# Side-chain changes in a minibinder against a Metarhizium Ecp2 domain protein

The target was an Ecp2 effector protein domain-containing protein from the fungus Metarhizium, possibly one domain of the full protein. The binder was a helical minibinder of 94 residues.

Target sequence: MFGGKLLALLPLLQAQVWGLAIKATDLDGNPIKARVFQVASCTSPFGWSPADINDAVGARNKLQIGPDPARSTVTILTGANKCSDISCYGEAKIVVCNNSARDLSLTYYTILQAATESMGPCLNAQVQGKVLTQGFYSEDWNVIVRKKDGSERCVL

Starting binder sequence: GLINAEADLVIGLAVVRFSEINGLNPIALKISILLSDRLAKKPKDKKLSLEEMKKMVKEVLDSDDIDISEEDKKQFFDLFLEAYEEIKDEVDQQ

Predicted structure:
């Protein structure tokens, strides 16, 4: 059992964000729905290890230095290959998993935002100076920040 | 105070929330990059005080590189202060 209390910590901020975002519209003049953070889990049933916080932040920061991260997207397929490695730095990696029935297209900036929101509640939760988190979102996907396996090479 | 990585997460949270309020926002990303660059120049193991972070945020928001309304600057600054309290609370409890 995890995560429920983190949703309680965000309701006021989410309400402020959505209330103020009413002014933002898509090309057809409809309000742009804000992506809703559901819960962060600071543990994993898969035995993942937390990553050094400096490396986790480094992996996050790589998402903002590419060309046009606000418009460039990654497609994460549904089904058997539902998880994609998005970024890594030092010992840390960022992964996005698509838990929905449809292929998911996310901007790199969206993933950066997700990693940031998910790391906050989980700072030092298992080990001082380290972070392990899974952040779950209302569009049925989650971001994972964790220690990468062994000498796994950063290819992103 | 907060170490460099914790300060960077405070900035990141403020940027995320600012972007959510205002929609897709290239200026929010620019603020993030400029503040991350300033943090990168600080010693990574030295804690930054809230006053040092406020100064850094004000300098970026008031720079010629950032062209947003005074209302939006105040909004970002308020979001930064809220994010600082949240991260500081998490750090102090751990």
């Amino acid at each position: 059992m995890f995560g429920g209390k983190l949703l309680a910590l965000l309701p006021l901020l989410q309400a402020q964000v959505w209330g103020l975002a009413i002014k933002a519209t898509d090309l057809d003049g409809n309000p742009i729905k804000a992506r809703v953070f559901q819960v962060a889990s600071c543990t994993s049933p898969f035995g993942w290890s937390p990553a050094d916080i400096n490396d986790a932040v480094g992996a996050r920061n790589k998402l903002q230095i590419g060309p046009d991260p606000a418009r460039s997207t990654v497609t994460i397929l549904t089904g058997a290959n539902k998880c994609s490695d998005i970024s890594c730095y030092g010992e840390a990696k960022i992964v996005v998993c698509n838990n929905s029935a449809r292929d998911l297209s996310l901007t790199y900036y969206t993933i950066l935002q997700a990693a940031t929101e998910s790391m906050g509640p989980c700072l030092n939760a298992q080990v001082q100076g380290k972070v392990l988190t899974q952040g779950f979102y209302s569009e049925d996907w989650n971001v994972i920040v964790r220690k990468k396996d062994g000498s796994e090479r950063c290819v992103l | 105070g907060l170490i460099n990585a914790e300060a960077d997460l405070v900035i990141g949270l403020a940027v995320v929330r600012f972007s959510e309020i205002n929609g897709l926002n290239p200026i929010a990303l620019k603020i993030s990059i400029l503040l991350s660059d300033r943090l990168a120049k600080k010693p990574k193991d030295k804690k930054l005080s809230l006053e040092e972070m406020k100064k850094m945020v004000k300098e970026v928001l008031d720079s010629d590189d950032i062209d947003i309304s005074e209302e939006d600057k105040k909004q970002f600054f308020d979001l930064f202060l809220e994010a600082y309290e949240e991260i500081k609370d998490e750090v102090d409890q751990q």

The site on the target spanned two helical stretches, Ile53 to Gln64 and Tyr109 to Cys122, and nearby loop residues including Leu123 and Asn124. Binder helix 1 lay across both stretches, helix 2 met target Gln64 and Tyr109, and helix 4 reached target Pro121 and Leu123. All structures and shifts in binding were computed, not measured.

## Round 1: L9Y, S19F and E90Q

The L9Y, S19F, E90Q variant was predicted to be a worse binder than the starting design, which remained the running best. Binder Leu9 had rested against target Val57, Met119 and Leu123, Ser19 had grazed target Tyr109 and Gln113, and Glu90 had lain on target Pro121. The variant could not be placed reliably. Tyrosine may have been too large and polar for the hydrophobic patch around position 9, but the three changes were not separated.

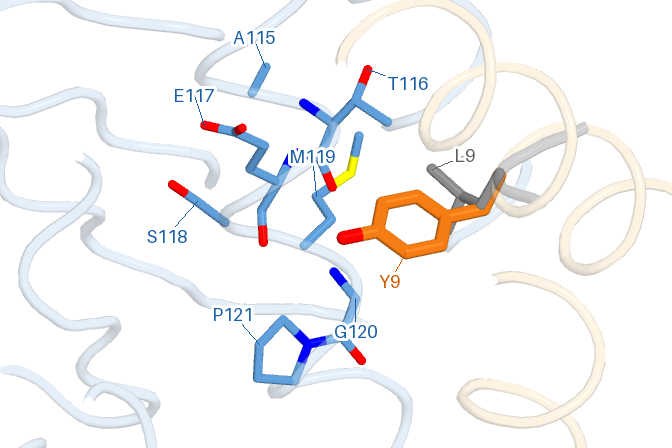
L9Y overlaid on the earlier design's pose near target Thr116, Met119 and Gly120, with the old side chain gray, the new one orange and target residues blue. Only one of the repeated predictions is pictured each time, with dashes for its possible hydrogen bonds; the text follows the consensus of the predictions, so the two can differ.

## Round 2: I21Y and E90F

Scored the I21Y, E90F variant; predicted verdict inconsequential. Binder Ile21 in helix 1 had made no stable target contact, and tyrosine there only brushed target Val17 and Leu20. In helix 4, Phe90 kept the contact with target Pro121 and added Gly120. The extra aromatic surface brought no evident net benefit, and neither change was kept.

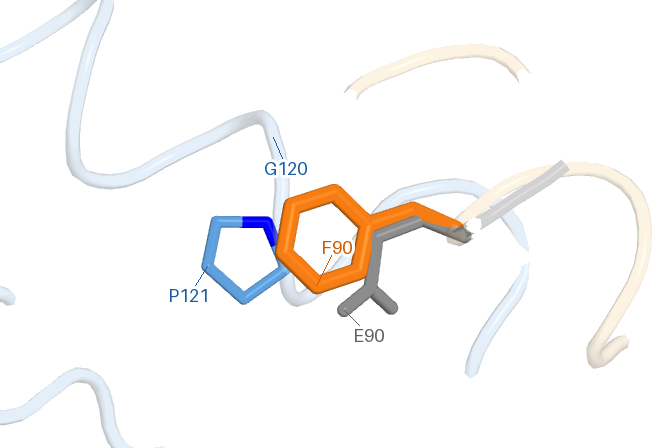
E90F beside target Gly120 and Pro121.

## Round 3: G12Y and V16G

Swapped into the running best, G12Y and V16G impaired predicted binding and were dropped. In binder helix 1, Gly12 had sat close to target Arg60 and Thr116, while Val16 had pressed against target Gln113, Thr116 and Glu117. No dependable complex emerged. A tyrosine may not fit where the helices approach closely, and glycine at position 16 would both remove packing and loosen the helix.

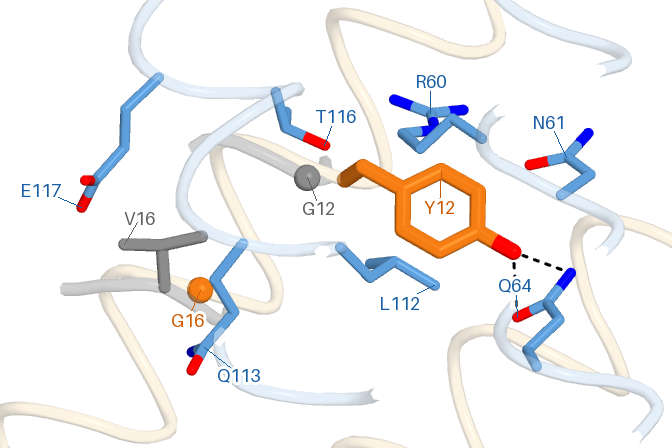
G12Y and V16G with target Arg60, Gln113, Thr116 and Glu117.

## Round 4: V15M and E90Q

Under V15M and E90Q, predicted affinity went up sharply, and the variant became the running best. Binder Val15 had skimmed target Tyr109, and the longer methionine also reached target Gln113, though lightly. Binder Gln90 stayed on target Pro121 and added a hydrogen bond to the target Gly120 backbone. Unlike a charged glutamate, its amide can donate to a backbone carbonyl, which may explain part of the gain.

The pose also shifted: binder Leu9 left target Val57 and Leu123, and binder Ile87 left Leu123. Neither change could be credited alone.

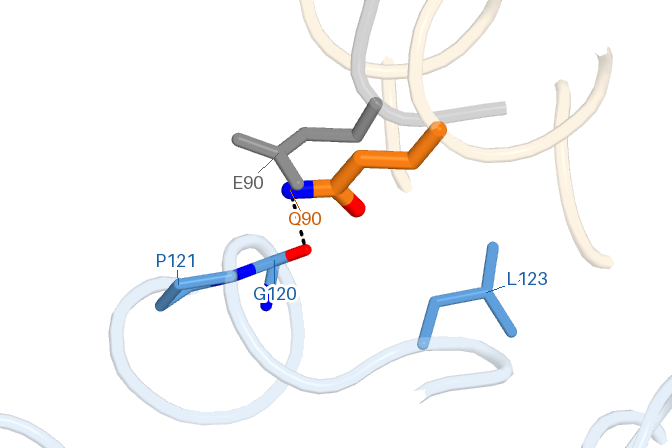
E90Q with target Gly120, Pro121 and Leu123.

## Round 5: V16P and Q90K

The V16P, Q90K variant was predicted to be a far worse binder than the running best and was set aside. Binder Val16 had contacted target Gln113, Thr116 and Glu117, and Gln90 had bonded to the target Gly120 backbone. The variant had no convincing placement. Proline lacks the backbone NH that a helix needs and probably distorted helix 1, while lysine may have been a poor substitute for the neutral amide.

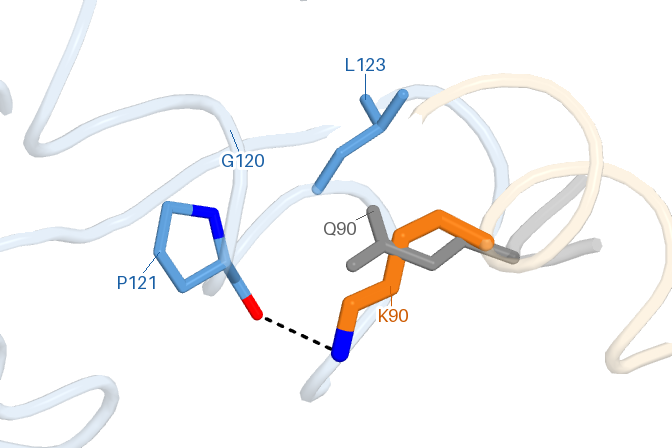
Q90K near target Gly120, Pro121 and Leu123.

## Round 6: S19R and L24A

Scored the S19R, L24A variant; predicted verdict detrimental. Binder Arg19 preserved serine's hydrogen bond to target Gln113 and added packing against that residue and target Tyr109. Binder Met15 also gained target Leu112. In the binder loop, however, Leu24 had covered target Ala70 and Tyr109, whereas Ala24 met target Asp26 and Leu27. Losing the leucine's hydrophobic cover may have outweighed the additions, or arginine may have carried its own cost. Neither was kept.

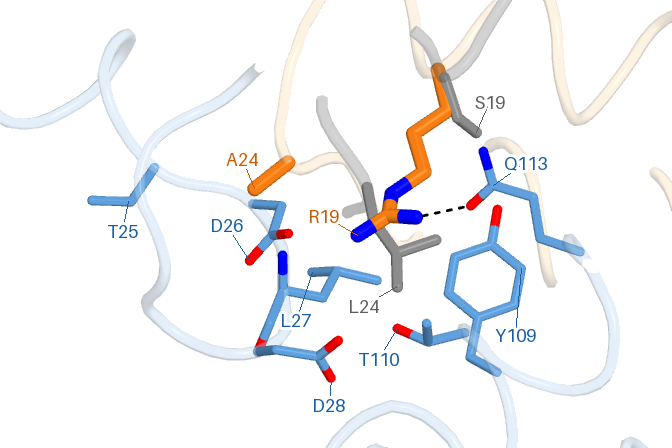
S19R and L24A with target Asp26, Leu27, Tyr109 and Gln113.

## Round 7: G12A and Q90F

Swapped into the running best, G12A and Q90F severely impaired modelled binding and were discarded. No trustworthy pose remained. Even a methyl group at binder position 12 might crowd target Arg60 and Thr116, consistent with the tyrosine in round 3. Phenylalanine also could not replace the side-chain hydrogen bonding of binder Gln90 at target Gly120, so either change could have contributed.

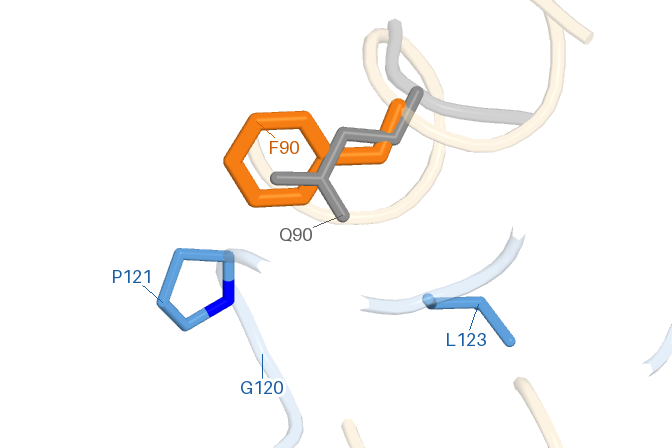
Q90F overlaid on the earlier design's pose beside target Gly120, Pro121 and Leu123.

## Round 8: D8N and S36Y

Under D8N and S36Y, predicted affinity went down, and the running best stood. Binder Asp8 had formed a salt bridge with target Arg60 and a hydrogen bond with target Asn61. Asn8 still lay on target Val57 but hydrogen-bonded only to Arg60. In binder helix 2, Tyr36 traded serine's hydrogen bond to target Gln64 for one to Arg60, plus packing on Asn61 and Gln64.

Binder Glu20 gained a salt bridge with target Arg35, but binder Ala5 and Leu9 lost target Val57 and Thr116, respectively. The pair may have unseated helix 1 slightly.

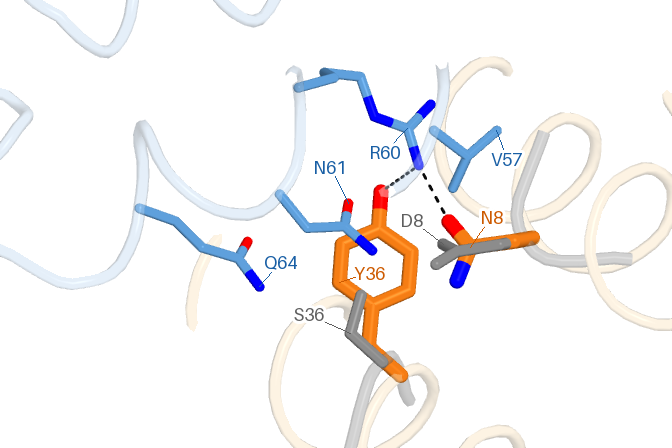
D8N and S36Y with target Val57, Arg60, Asn61 and Gln64.

## Round 9: D8K, Q90D and Q94S

The D8K, Q90D, Q94S variant was computed to be a far worse binder than the running best and was not kept. Its placement was uncertain, leaving only the old contacts as a guide. Binder Lys8 would put a positive charge beside target Arg60, Asp90 could not donate a hydrogen bond to target Gly120, and Ser94 might fall short of target Asn124, which the terminal glutamine had touched.

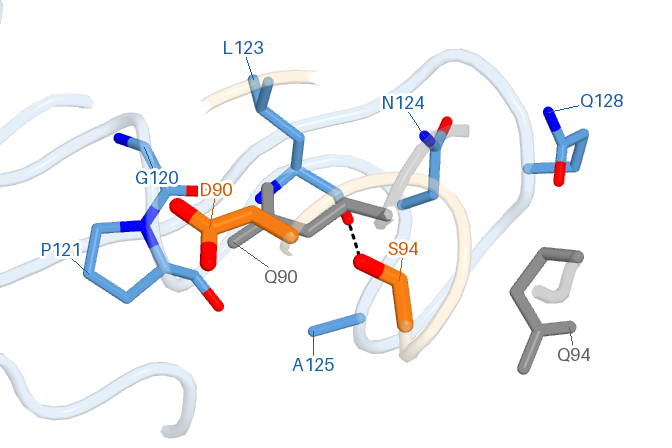
Q90D and Q94S near target Gly120, Pro121, Leu123 and Asn124.

## Round 10: S32H

Scored the S32H variant; predicted verdict beneficial. Binder Ser32 in helix 2 had hydrogen-bonded to target Gln64. Histidine instead made glancing contacts with target Arg60, Gln64 and Leu112, while binder Leu29 lost target Pro69. The gain belonged to this single change, although the contacts did not clearly explain it. The ring may have filled space between the two target helices better than serine. His32 entered the running best.

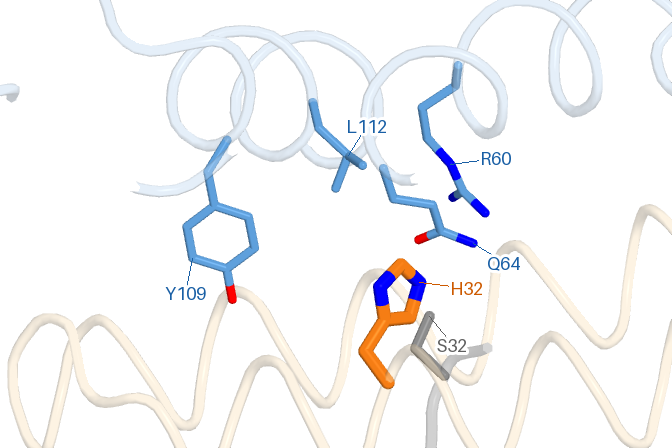
S32H among target Arg60, Gln64, Tyr109 and Leu112.

## Round 11: A5Y, F18Y and L24T

Swapped into the running best, A5Y, F18Y and L24T greatly impaired predicted binding and were dropped. Binder Ala5 had fitted against target Ile53, Asn54 and Val57, Leu24 had leaned on target Tyr109, and Phe18 had made no lasting target contact. The variant found no well-defined pose. Crowding at position 5, lost hydrophobic contact at 24 and disturbed internal packing at 18 were all plausible causes.

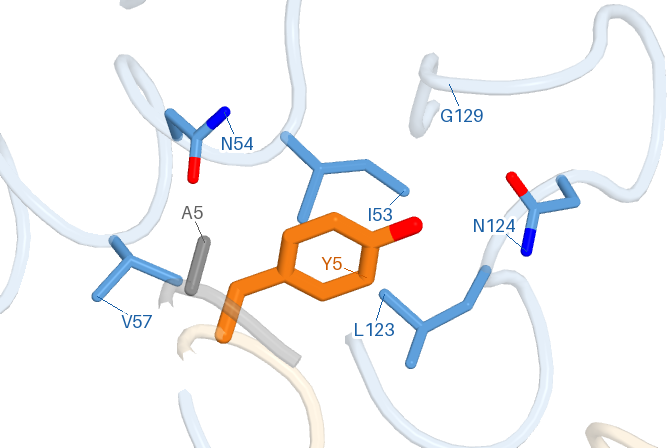
A5Y with target Ile53, Asn54, Val57 and Leu123.

## Round 12: V10A

Under V10A, predicted affinity fell steeply, so valine stayed. Binder Val10 had no persistent target contact, yet the variant could not be positioned with confidence. Interface contacts did not explain the loss. The valine may support helix 1 against the rest of the binder, holding neighbouring Leu9 in place for the target.

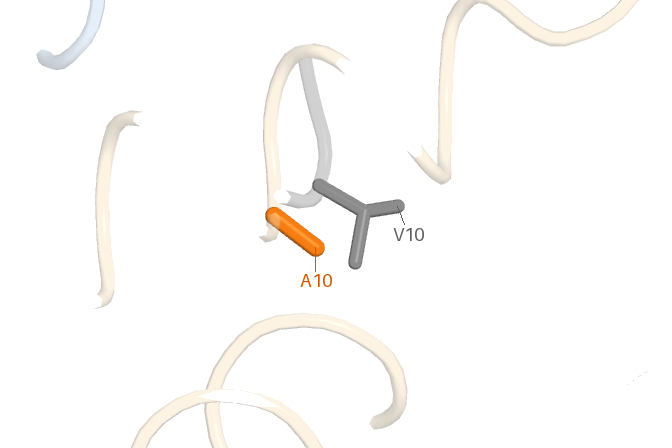
V10A in the binder, with no target residue close enough to be drawn.

## Round 13: A5G and E71K

The A5G, E71K variant was predicted to be a better binder than the running best and replaced it. Binder Gly5 gave up alanine's packing on target Ile53, Asn54 and Val57 for a backbone hydrogen bond to Asn54. Position 71 in helix 4 had no steady contact before or after, while binder Glu20 gained a salt bridge with target Arg35. A closer backbone approach or the altered surface charge could have helped.

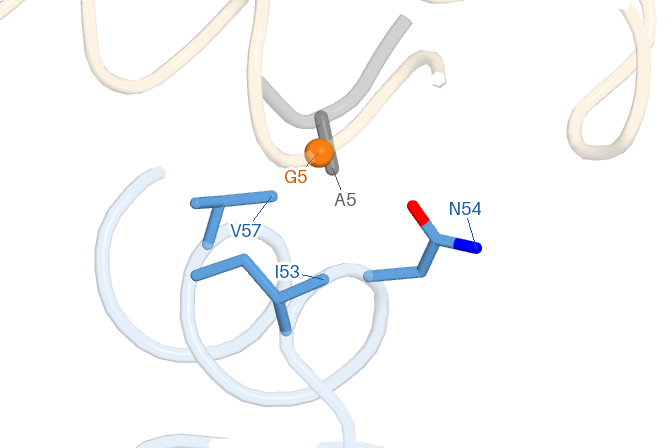
A5G beside target Ile53, Asn54 and Val57.

## Round 14: G5A and D8A

Scored the G5A, D8A variant; predicted verdict detrimental. Binder Ala5 recovered its packing on target Ile53, Asn54 and Val57 in place of the backbone hydrogen bond. Ala8 lost aspartate's bonds to target Arg60 and Asn61 and only grazed Val57 and Arg60.

Binder Leu9 exchanged target Leu123 for Val57, and Gln90 gained a hydrogen bond to the target Pro121 backbone. Binder Leu13 and Val16 lost target Gly120 and Thr116, respectively. The losses apparently outweighed the gains, and the running best was unchanged.

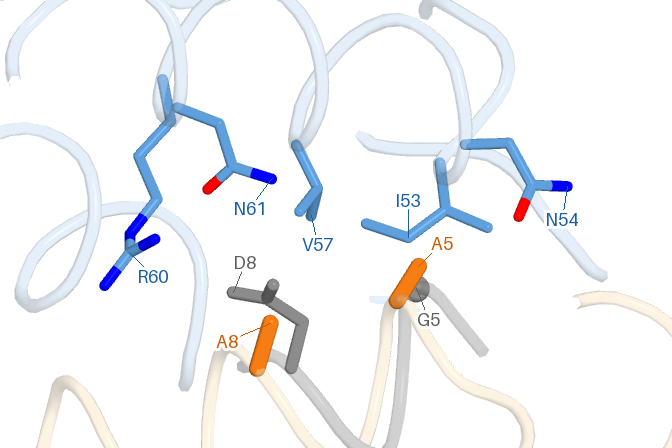
G5A and D8A with target Ile53, Asn54, Val57, Arg60 and Asn61.

## Round 15: G5A, D8A and I27E

Swapped into the running best, G5A, D8A and I27E boosted predicted binding, and all three were carried forward. The alanines made the same contacts as in round 14. This time binder Leu9 gained target Val57 without losing Leu123, and Gln90 gained both packing and a backbone hydrogen bond at target Pro121. Binder Leu13 lost target Gly120, and Val16 lost target Thr116 and Glu117.

Only I27E distinguished this variant from the previous one, so it accounted for the reversal. Yet neither isoleucine nor glutamate at this helix 2 position made steady target contact. The effect was presumably indirect, through charge or the seating of the helices.

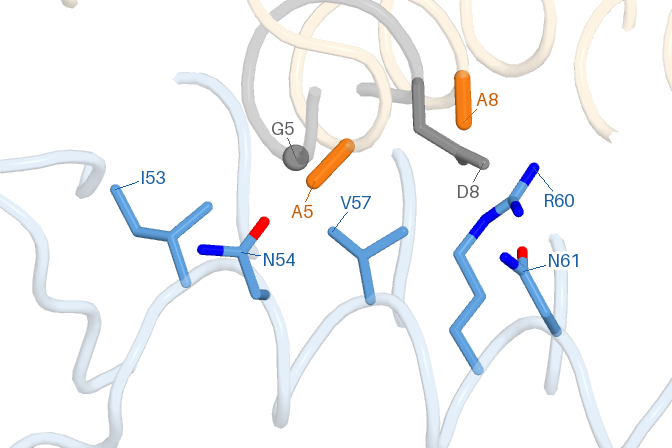
G5A and D8A facing target Ile53, Asn54, Val57, Arg60 and Asn61.

## Round 16: N25W and Q90F

Under N25W and Q90F, computed affinity went far down, and neither was kept. Binder loop residue 25 only brushed target Leu27, before and after. Phe90 lay on target Gly120 and Pro121 but lost glutamine's hydrogen bonds to the Pro121 and Leu123 backbone, along with its packing on Leu123. Binder Gln94 gained contact with target Asn124.

The missing hydrogen bonds were a likely cause, though tryptophan could not be excluded. This fitted round 2, where phenylalanine had replaced a glutamate with no such bonds to lose.

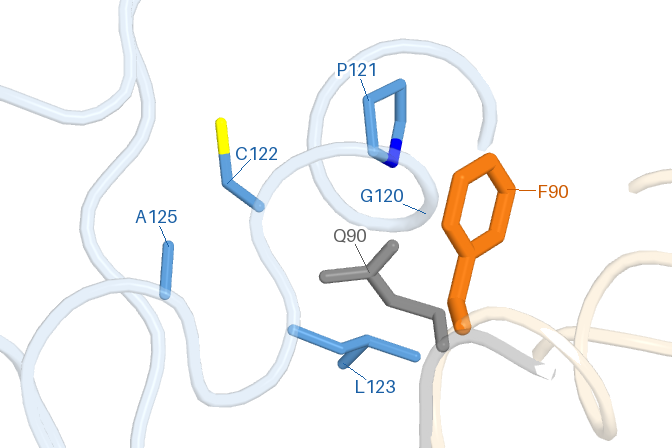
Q90F with target Gly120, Pro121, Cys122 and Leu123.

## Round 17: L9F, L29A and V91M

The L9F, L29A, V91M variant was predicted to be a far worse binder than the running best and was discarded. Binder Leu9 had nestled among target Val57, Thr116, Met119 and Leu123, Leu29 had covered target Tyr109, and the Val91 backbone had bonded to target Asn124. No reliable complex formed in the prediction. As in round 1, a ring may have overfilled the space at position 9, although Ala29 or Met91 could also have been responsible.

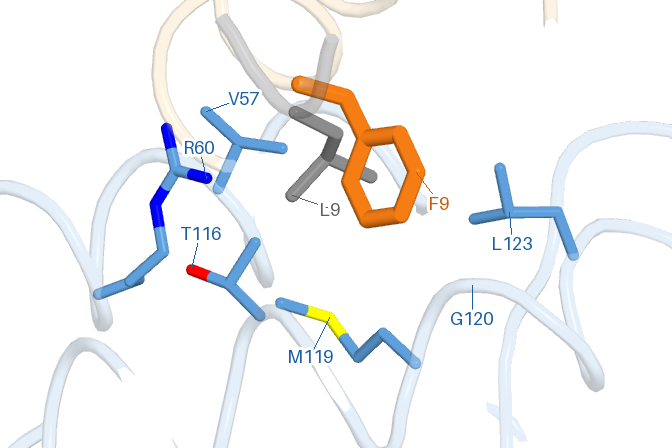
L9F among target Val57, Thr116, Met119 and Leu123.

## The final design

The round 15 variant was the overall best, with far better predicted binding than the start and a confidently modelled interface. It carried D8A, V15M, I27E, S32H, E71K and E90Q, with position 5 back at alanine.

Final binder sequence: GLINAEAALVIGLAMVRFSEINGLNPEALKIHILLSDRLAKKPKDKKLSLEEMKKMVKEVLDSDDIDISEKDKKQFFDLFLEAYEEIKDQVDQQ

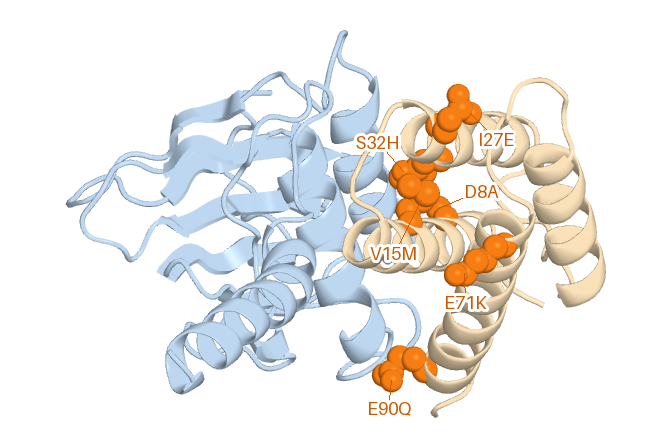
The whole final complex, with the target pale blue, the binder pale orange and side chains that differ from the start as orange spheres.

## What this target wants from a binder

The predictions favored a closely fitting helix 1, with a small residue at binder position 5 against target Ile53, Asn54 and Val57, leucine at 9 among target Val57, Met119 and Leu123, glycine at 12, and valine at 16 against target Gln113. Around target Tyr109, they favored binder Leu24, Leu29 and His32, which hydrogen-bonded to that tyrosine in the final complex. In helix 4, they favored glutamine at 90, bonded to the backbone of target Pro121 and Leu123, alongside binder Ile87 on Leu123 and the Val91 backbone at target Asn124.

Away from the interface, binder Val10 and Glu27 were favored. The salt bridge from binder Asp8 to target Arg60 was dispensable in the design carrying Ala5 and Glu27.

The predictions disfavored variants with aromatic rings at binder positions 5 or 9, alanine or tyrosine at 12, helix breakers at 16, lysine at 8, shorter side chains at 10, 24 or 29, or a charged or aromatic replacement for Gln90. Except for V10A, those changes came in combinations, so their individual costs remained inferences.